Side-chain swaps in a nanobody against an HTH iclR-type domain-containing protein

Target, the HTH iclR-type domain-containing protein (possibly one domain of it): MRKDKVQNLVKIVKCLKQSEEGWLWIREIARRTKLHHKTVSRLINTHLSMFVDIQKFEPFNVQMVRIKPGTDINGIFRFLSVMEKIGSEKK

Starting nanobody (VHH): QLQLVESGGGLVQAGGSLRLSCTASGSVVAMGWFRQGPGKEREFVAVINWGTGNTYYVDSVKGRFTISRDNAKNTLYLQMNSLKSEDTAVYYCAASSFATGPRSYWGKGTRVTVSS

Modelled complex:
């Protein structure tokens, strides 16, 4: 995994951690991390899906994300570090 | 069974102010307001993320309307300032609940009439 992608994933995870029990809209995450909302959505779905709950809430048609309750945040960072190392070694 | 009870509607002169309230009977993840004017389709007005307090508004009300919440009372508010005749509508409280994800909850509505 490339260094800039790891930096963006770390920003997203820190943003989600600060919401504790709350749900964050994709656009809210994007605004707080200064990333485009399409980038946030893609990174969450491709690299964080096992650590988060993703749900669309009616009637407002908003997608919201939270870290699954009970998740070890340091475990997420270790996972990302391993994925970065594997990608770098193969090149 | 999430219940939503609105109040605060009424008759107000253009340029005036009005505050709507909506109390929810249970846990919500988002609450907001829709409105339906005479002969018009229902339109989105504003929504608040219940946990974070982050808000979104339709462009026509930005700067004039403020959505807010009181977590202790489980109550949603809409402060409407600088009211215009085009704001005349039945205002509906709406909510999303975590347990029912795709299901929508609606109040019965409260009427707002803005006179010239």
């Amino acid at each position: 995994m490339r260094k800039d992608k790891v930096q963006n994933l770390v920003k997203i995870v820190k943003c989600l951690k600060q919401s504790e029990e709350g749900w964050l809209w994709i656009r809210e995450i994007a605004r707080r991390t200064k990333l485009h909302h399409k980038t946030v959505s893609r990174l969450i779905n491709t690299h964080l899906s096992m650590f988060v709950d993703i749900q669309k809430f009616e009637p407002f048609n908003v997608q919201m994300v939270r870290i699954k309750p009970g998740t070890d945040i340091n475990g997420i960072f270790r996972f990302l570090s391993v994925m970065e190392k594997i990608g770098s070694e193969k090149k | 069974q999430l219940q939503l009870v609105e109040s605060g509607g009424g008759l107000v002169q253009a340029g005036g102010s009005l505050r709507l309230s909506c109390t929810a009977s249970g846990s919500v993840v988002a609450m907001g307001w829709f409105r339906q004017g005479p002969g018009k389709e229902r339109e989105f007005v504003a929504v608040i993320n219940w946990g974070t307090g982050n808000t979104y508004y339709v462009d026509s009300v930005k700067g004039r309307f403020t959505i807010s919440r009181d977590n202790a009372k489980n109550t949603l508010y809409l402060q409407m300032n600088s009211l215009k005749s085009e704001d005349t509508a039945v205002y509906y409280c709406a909510a999303s609940s975590f347990a029912t994800g795709p299901r929508s909850y609606w109040g019965k509505g409260t009427r707002v009439t803005v006179s010239s």

The site takes in two target loops, one carrying W23, L24 and W25 and the other E58, P59 and F60. Strand residues Q55, K56, F57, V62, M64 and R66 and helix residues E28, R31 and R32 complete it, so exposed aromatic rings lie alongside charged side chains.

All structures and outcomes here come from computation, and none has been measured at the bench. Numbering is sequential along each chain and follows no antibody scheme. Each round makes one swap in the baseline, meaning the best design up to that point.

1. Assuming the binder acquires S97F, the complex is predicted to be less stable. Binder S97, in CDR3, only grazes target F57, and with phenylalanine there the nanobody cannot be placed reliably on the target. A nearby aromatic ring does not guarantee room for another, and the bulk may disturb the loop. The starting design remains the baseline.

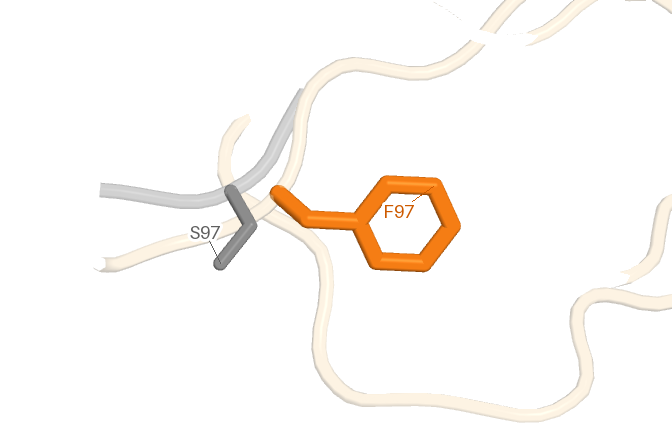
S97F, with no target residue near enough to draw; close-ups show the old side chain in gray, the new one in orange and target residues in blue. The close-ups each come from a single predicted structure, whose polar contacts are dashed; the text follows the consensus of the predictions, so the two can differ.

2. The N49F variant's affinity is estimated to be lower than the baseline's. Binder N49, in CDR2, hydrogen-bonds to target E28 and the backbone of W23 while resting against W25. Phenylalanine yields no trustworthy binding geometry. Its ring cannot make those hydrogen bonds and is probably too large for the space, so asparagine stays.

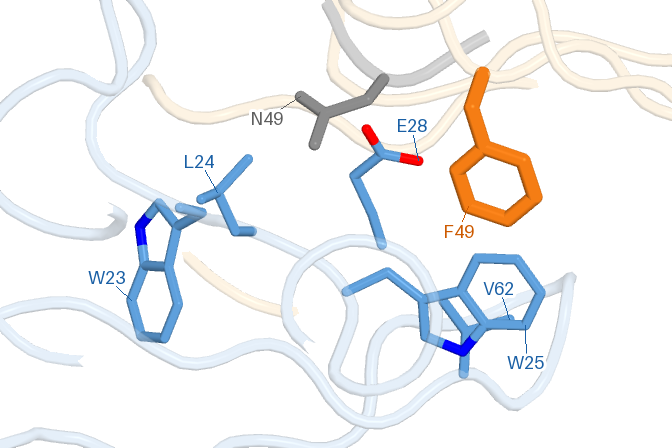
N49F with target W23, L24, W25, E28 and V62.

3. On this prediction, P102F would make binding weaker. Binder P102, in CDR3, has only marginal contact with target E58 at this stage, and the variant settles into no convincing pose. With so little direct contact to lose, crowding or a changed loop shape is the likelier cause. The swap is dropped.

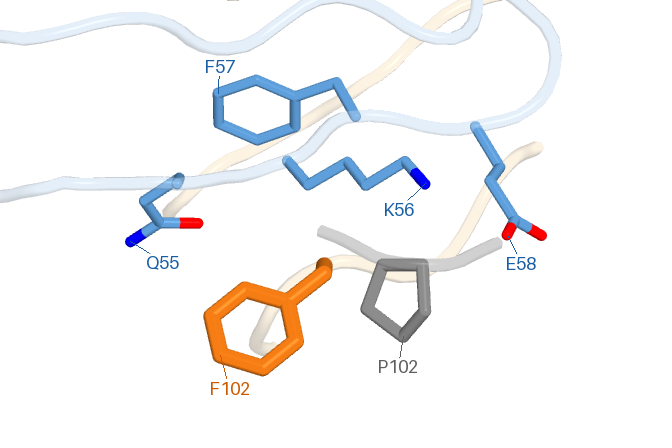
P102F beside target Q55, K56, F57 and E58.

4. With S104A in the binder, the complex is expected to be more stable. Serine at this position late in CDR3 lies against target P59, whereas alanine contacts both E58 and P59. Elsewhere, binder V29 picks up target M64. A methyl group plausibly suits the proline ring better than a hydroxyl, which is costly to take out of water without a bonding partner. S104A joins the baseline.

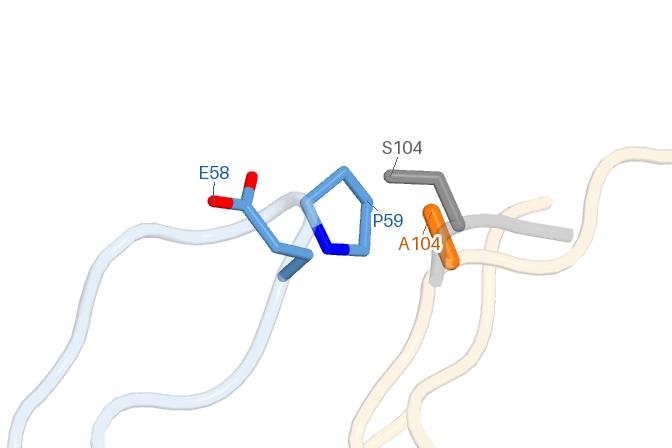
S104A with target E58 and P59.

5. The estimated affinity of the V29T variant is far below the baseline's. Binder V29, in CDR1, nestles among target W23, F57 and M64, and the threonine version has no dependable pose. The two side chains are almost the same shape, so the likely problem is putting a hydroxyl into nonpolar surroundings. Valine is kept.

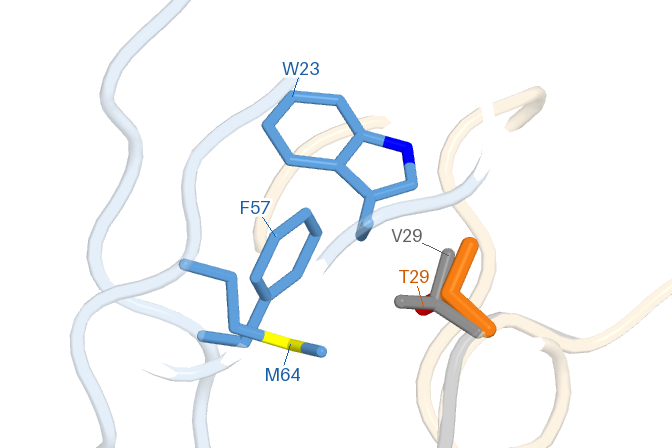
V29T, with the variant laid onto the earlier design's pose, among target W23, F57 and M64.

6. I48V is predicted to weaken binding. Both isoleucine and valine at this spot, at the start of the binder's CDR2, merely brush target W25, so the contacts do not explain the loss. The larger residue may help support the loop from within the nanobody. The baseline keeps I48.

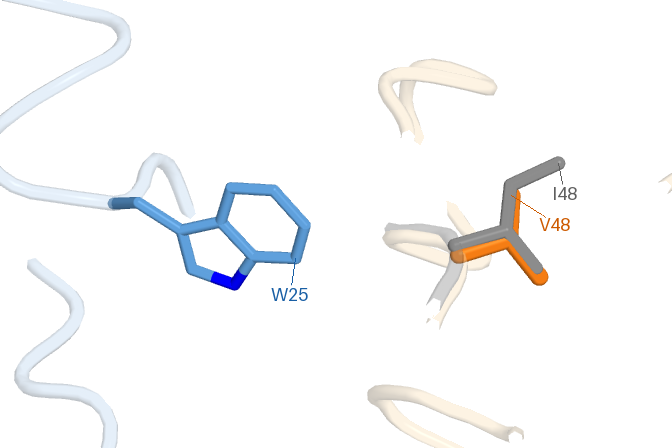
I48V near target W25.

7. If the binder takes on T52R, the modelled complex is about as stable as before. Binder T52, in CDR2, touches target E28 and hydrogen-bonds to it. Arginine could in principle form a salt bridge with that glutamate, but it holds no consistent target contact, and the nanobody sits in a different pose. The tie therefore says little about the value of the threonine's bond. T52 stays.

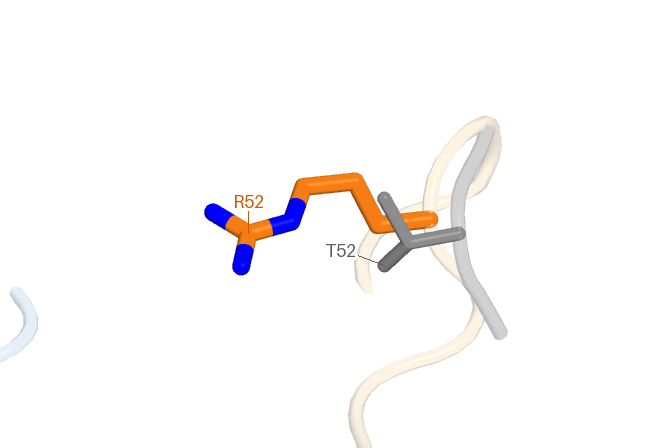
T52R, with the old binder laid onto the new pose and no target residue close enough to draw.

8. The V29P variant's affinity is computed to be much lower than the baseline's. Valine's fit against target W23, F57 and M64 gives way to a complex that cannot be modelled with confidence. Proline is largely nonpolar, but it restricts the backbone and lacks valine's branch, which suggests that hydrophobicity alone is not enough here. The swap is set aside.

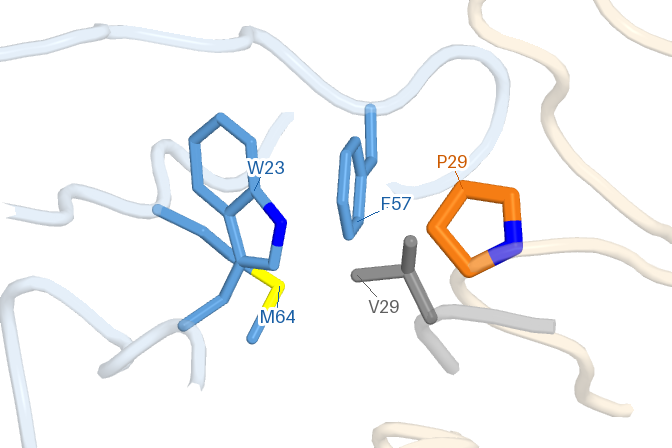
V29P with target W23, F57 and M64.

9. By this prediction, R103G would loosen binding. Position 103 in the binder's CDR3 hardly reaches target E58 with either residue, so direct contacts offer no clear reason. Arginine may contribute longer-range attraction to the glutamate, or glycine may leave the loop too flexible. R103 is retained.

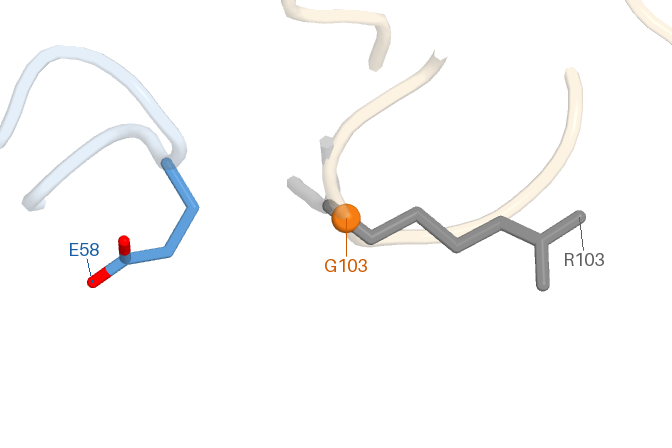
R103G near target E58.

10. Assuming the binder acquires M31I, the complex is expected to lose stability. This residue, at the end of CDR1, only skims target F60 before and after. The changes are elsewhere: binder F98 gains contact with target R66 and binder P102 gains a backbone-to-backbone hydrogen bond with target E58, while binder A94 loses target F60. A β-branched residue may shift the nanobody's own packing. Added contacts need not mean a better interface, and M31 stays.

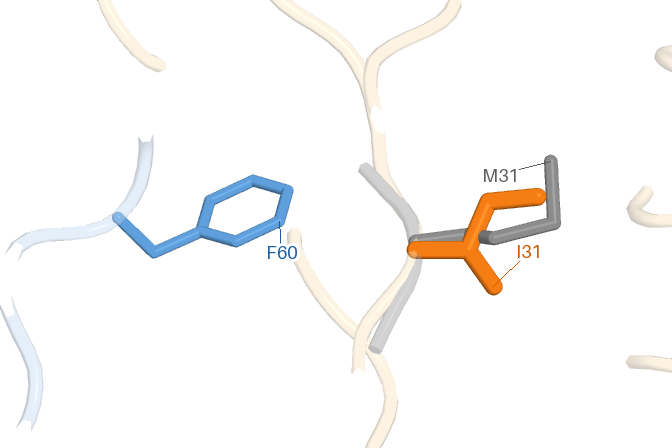
M31I near target F60.

11. The A30L variant's affinity is estimated to be higher than the baseline's. Alanine at this CDR1 position reaches only target F60, while leucine spans W25, F60 and M64. It probably fills hydrophobic space left open between the two target loops, enough to outweigh the loss of binder Y56's contact with target W25. The baseline now carries A30L and S104A.

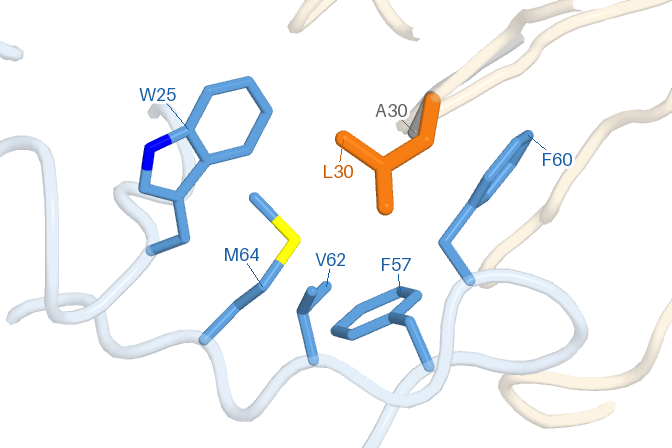
A30L among target W25, F57, F60, V62 and M64.

12. On this prediction, N54I would make little difference to binding. In the baseline, binder N54 in CDR2 lies against target E28 and hydrogen-bonds to both E28 and R31. Isoleucine gives up those bonds but rests on target W25 as well as E28, and binder P102 gains contact with target Q55. The extra packing seems to roughly repay the lost polar interactions. The swap is not carried forward.

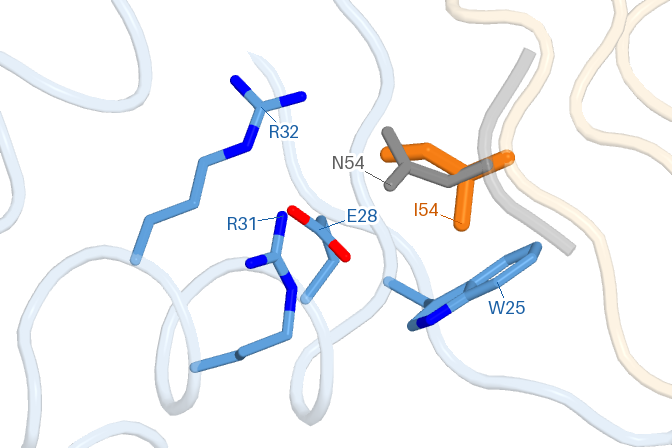
N54I with target W25, E28, R31 and R32.

13. With L30F, the complex is predicted to be far less stable. Binder L30 fits against target W25, F60 and M64, but phenylalanine leaves no credible docked arrangement. Taken with the alanine result, this suggests a space of limited size, which leucine fills and a broad, rigid ring overfills. Leucine remains.

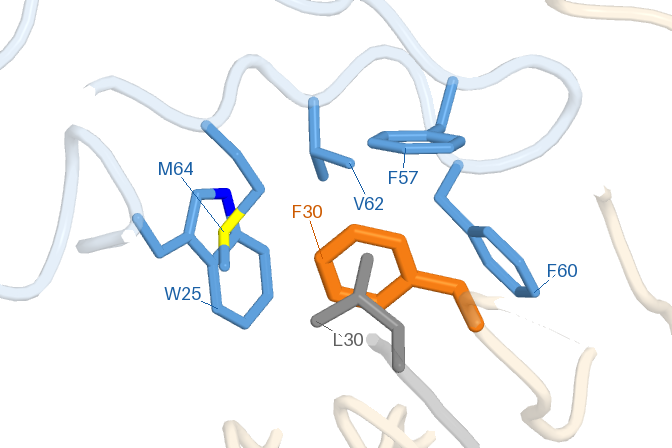
L30F among target W25, F57, F60, V62 and M64.

14. Affinity for the V29A variant is estimated to fall far short of the baseline's. No reliable pose emerges, presumably because a lone methyl group cannot bridge target W23, F57 and M64 as valine does. Smaller, more polar and backbone-constrained replacements have each fared badly at this binder position, and V29 is kept.

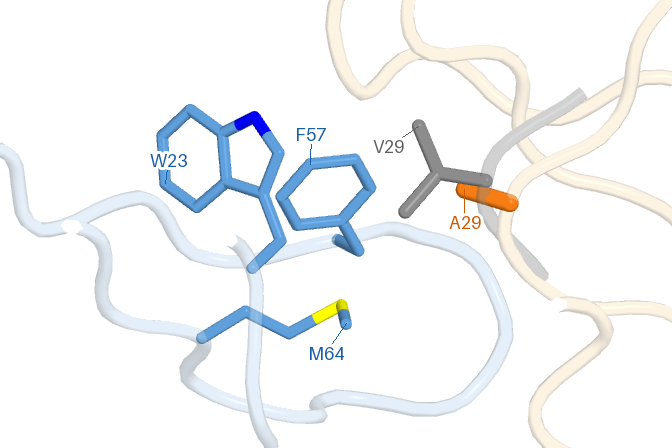
V29A with target W23, F57 and M64.

15. As modelled, N49D would make binding much weaker. The amide of binder N49 can donate hydrogen bonds to target E28 and the W23 backbone, and with aspartate the binding mode becomes uncertain. Aspartate is about the same size, but it has no side-chain donor and would bring a negative charge next to E28. Both effects probably contribute, and the swap is dropped.

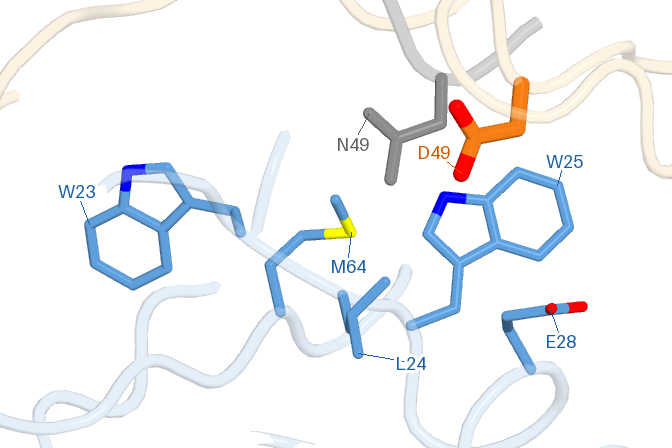
N49D with target W23, L24, W25, E28 and M64.

16. Once the binder has N54S, the complex is predicted to be more stable. Serine preserves asparagine's hydrogen bonds to target E28 and R31 and its packing against E28, and it adds contact with W25. Isoleucine also reached W25 but sacrificed the bonds, so the advantage appears to lie in a small polar residue that manages both. N54S joins A30L and S104A in the baseline.

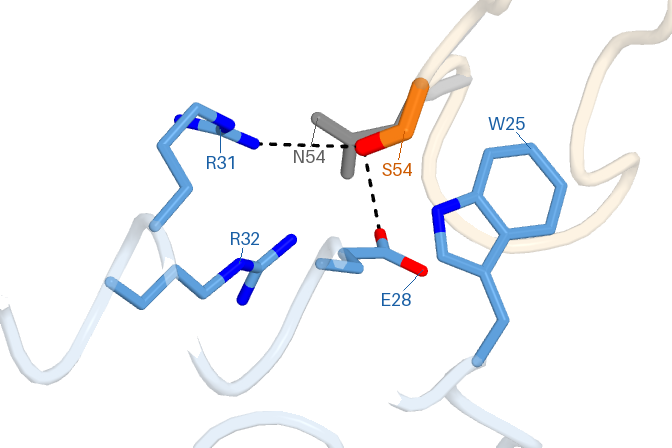
N54S with target W25, E28, R31 and R32.

17. The F98Y variant's estimated affinity is close to the baseline's. Either ring at this position in the binder's CDR3 lies against target W23 and F57. The added hydroxyl finds no new target partner and seems simply to be tolerated, so F98 stays.

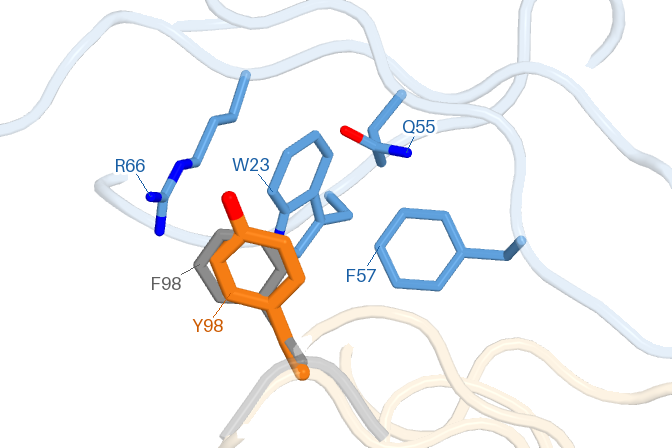
F98Y with target W23, Q55, F57 and R66.

18. P102V is predicted to leave binding about the same. By now binder P102 contacts target F57 and shares a backbone-to-backbone hydrogen bond with E58. Valine keeps F57 and adds Q55 but lacks that bond, and binder A94 loses contact with target P59. The changes apparently cancel. A compact residue seems acceptable where phenylalanine, on an earlier baseline, was not. Proline is retained.

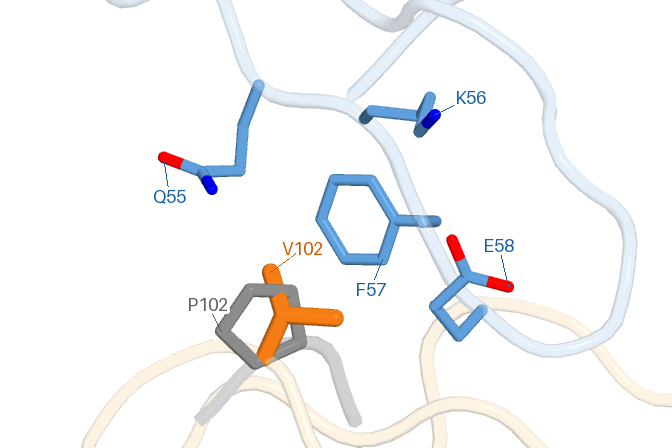
P102V beside target Q55, K56, F57 and E58.

19. Assuming the binder acquires V47A, the computed complex is less stable. Binder V47, in the strand leading into CDR2, touches both target W25 and F60, while alanine reaches only F60. Trimming the side chain probably leaves a gap beside the tryptophan, so valine stays.

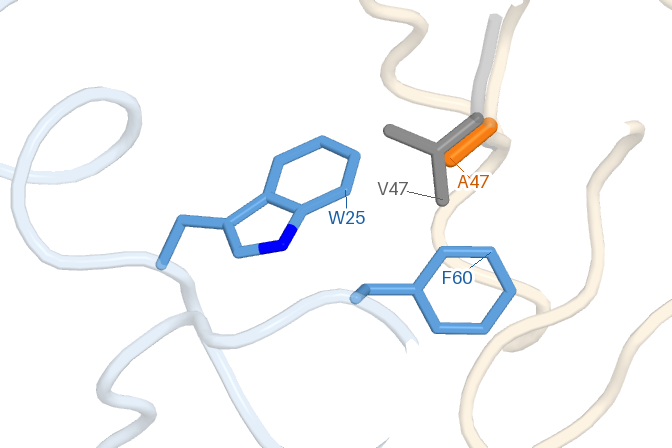
V47A with target W25 and F60.

The best design overall carries A30L, N54S and S104A: QLQLVESGGGLVQAGGSLRLSCTASGSVVLMGWFRQGPGKEREFVAVINWGTGSTYYVDSVKGRFTISRDNAKNTLYLQMNSLKSEDTAVYYCAASSFATGPRAYWGKGTRVTVSS

It is predicted to bind far better than the starting nanobody, although confidence in its modelled interface is only moderate.

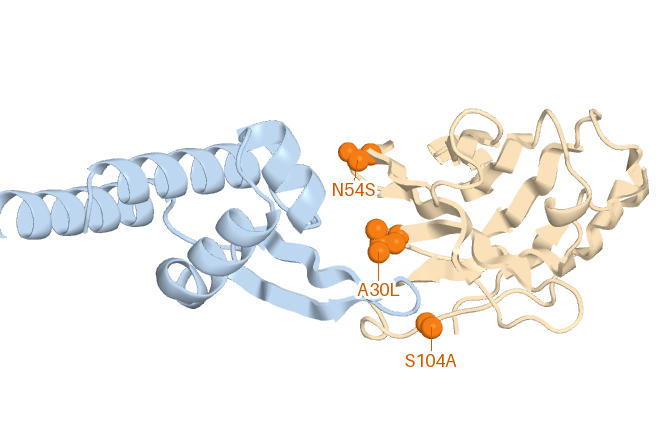
The whole final complex, with the target in pale blue, the binder in pale orange and the side chains changed by A30L, N54S and S104A as orange spheres.

For this target, the predictions favor closely sized aliphatic side chains against the aromatic patch. That means valine at binder position 29 for target W23, F57 and M64, leucine at 30 for W25, F60 and M64, and valine at 47 for W25 and F60. Binder position 98 can cover target W23 and F57 with either phenylalanine or tyrosine. Binder F34, F44, A94 and W106 surround target P59 and F60, and binder S96 bonds to the target's E58 backbone, though none of these is varied here. Next to them, alanine is preferred over serine at binder position 104.

Toward the target helix, the predictions favor short, neutral hydrogen-bonding residues: asparagine at binder position 49 for target E28 and the W23 backbone, and serine at 54 for E28 and R31, with binder T52 also bonding to E28.

They argue against a negative charge at binder position 49, phenylalanine at 30, 49, 97 or 102, a hydroxyl or proline at 29, and shrinking 29 or 47 to alanine. They also favor keeping binder M31, I48 and R103, where the swaps tried cost predicted affinity even though these residues scarcely meet the target.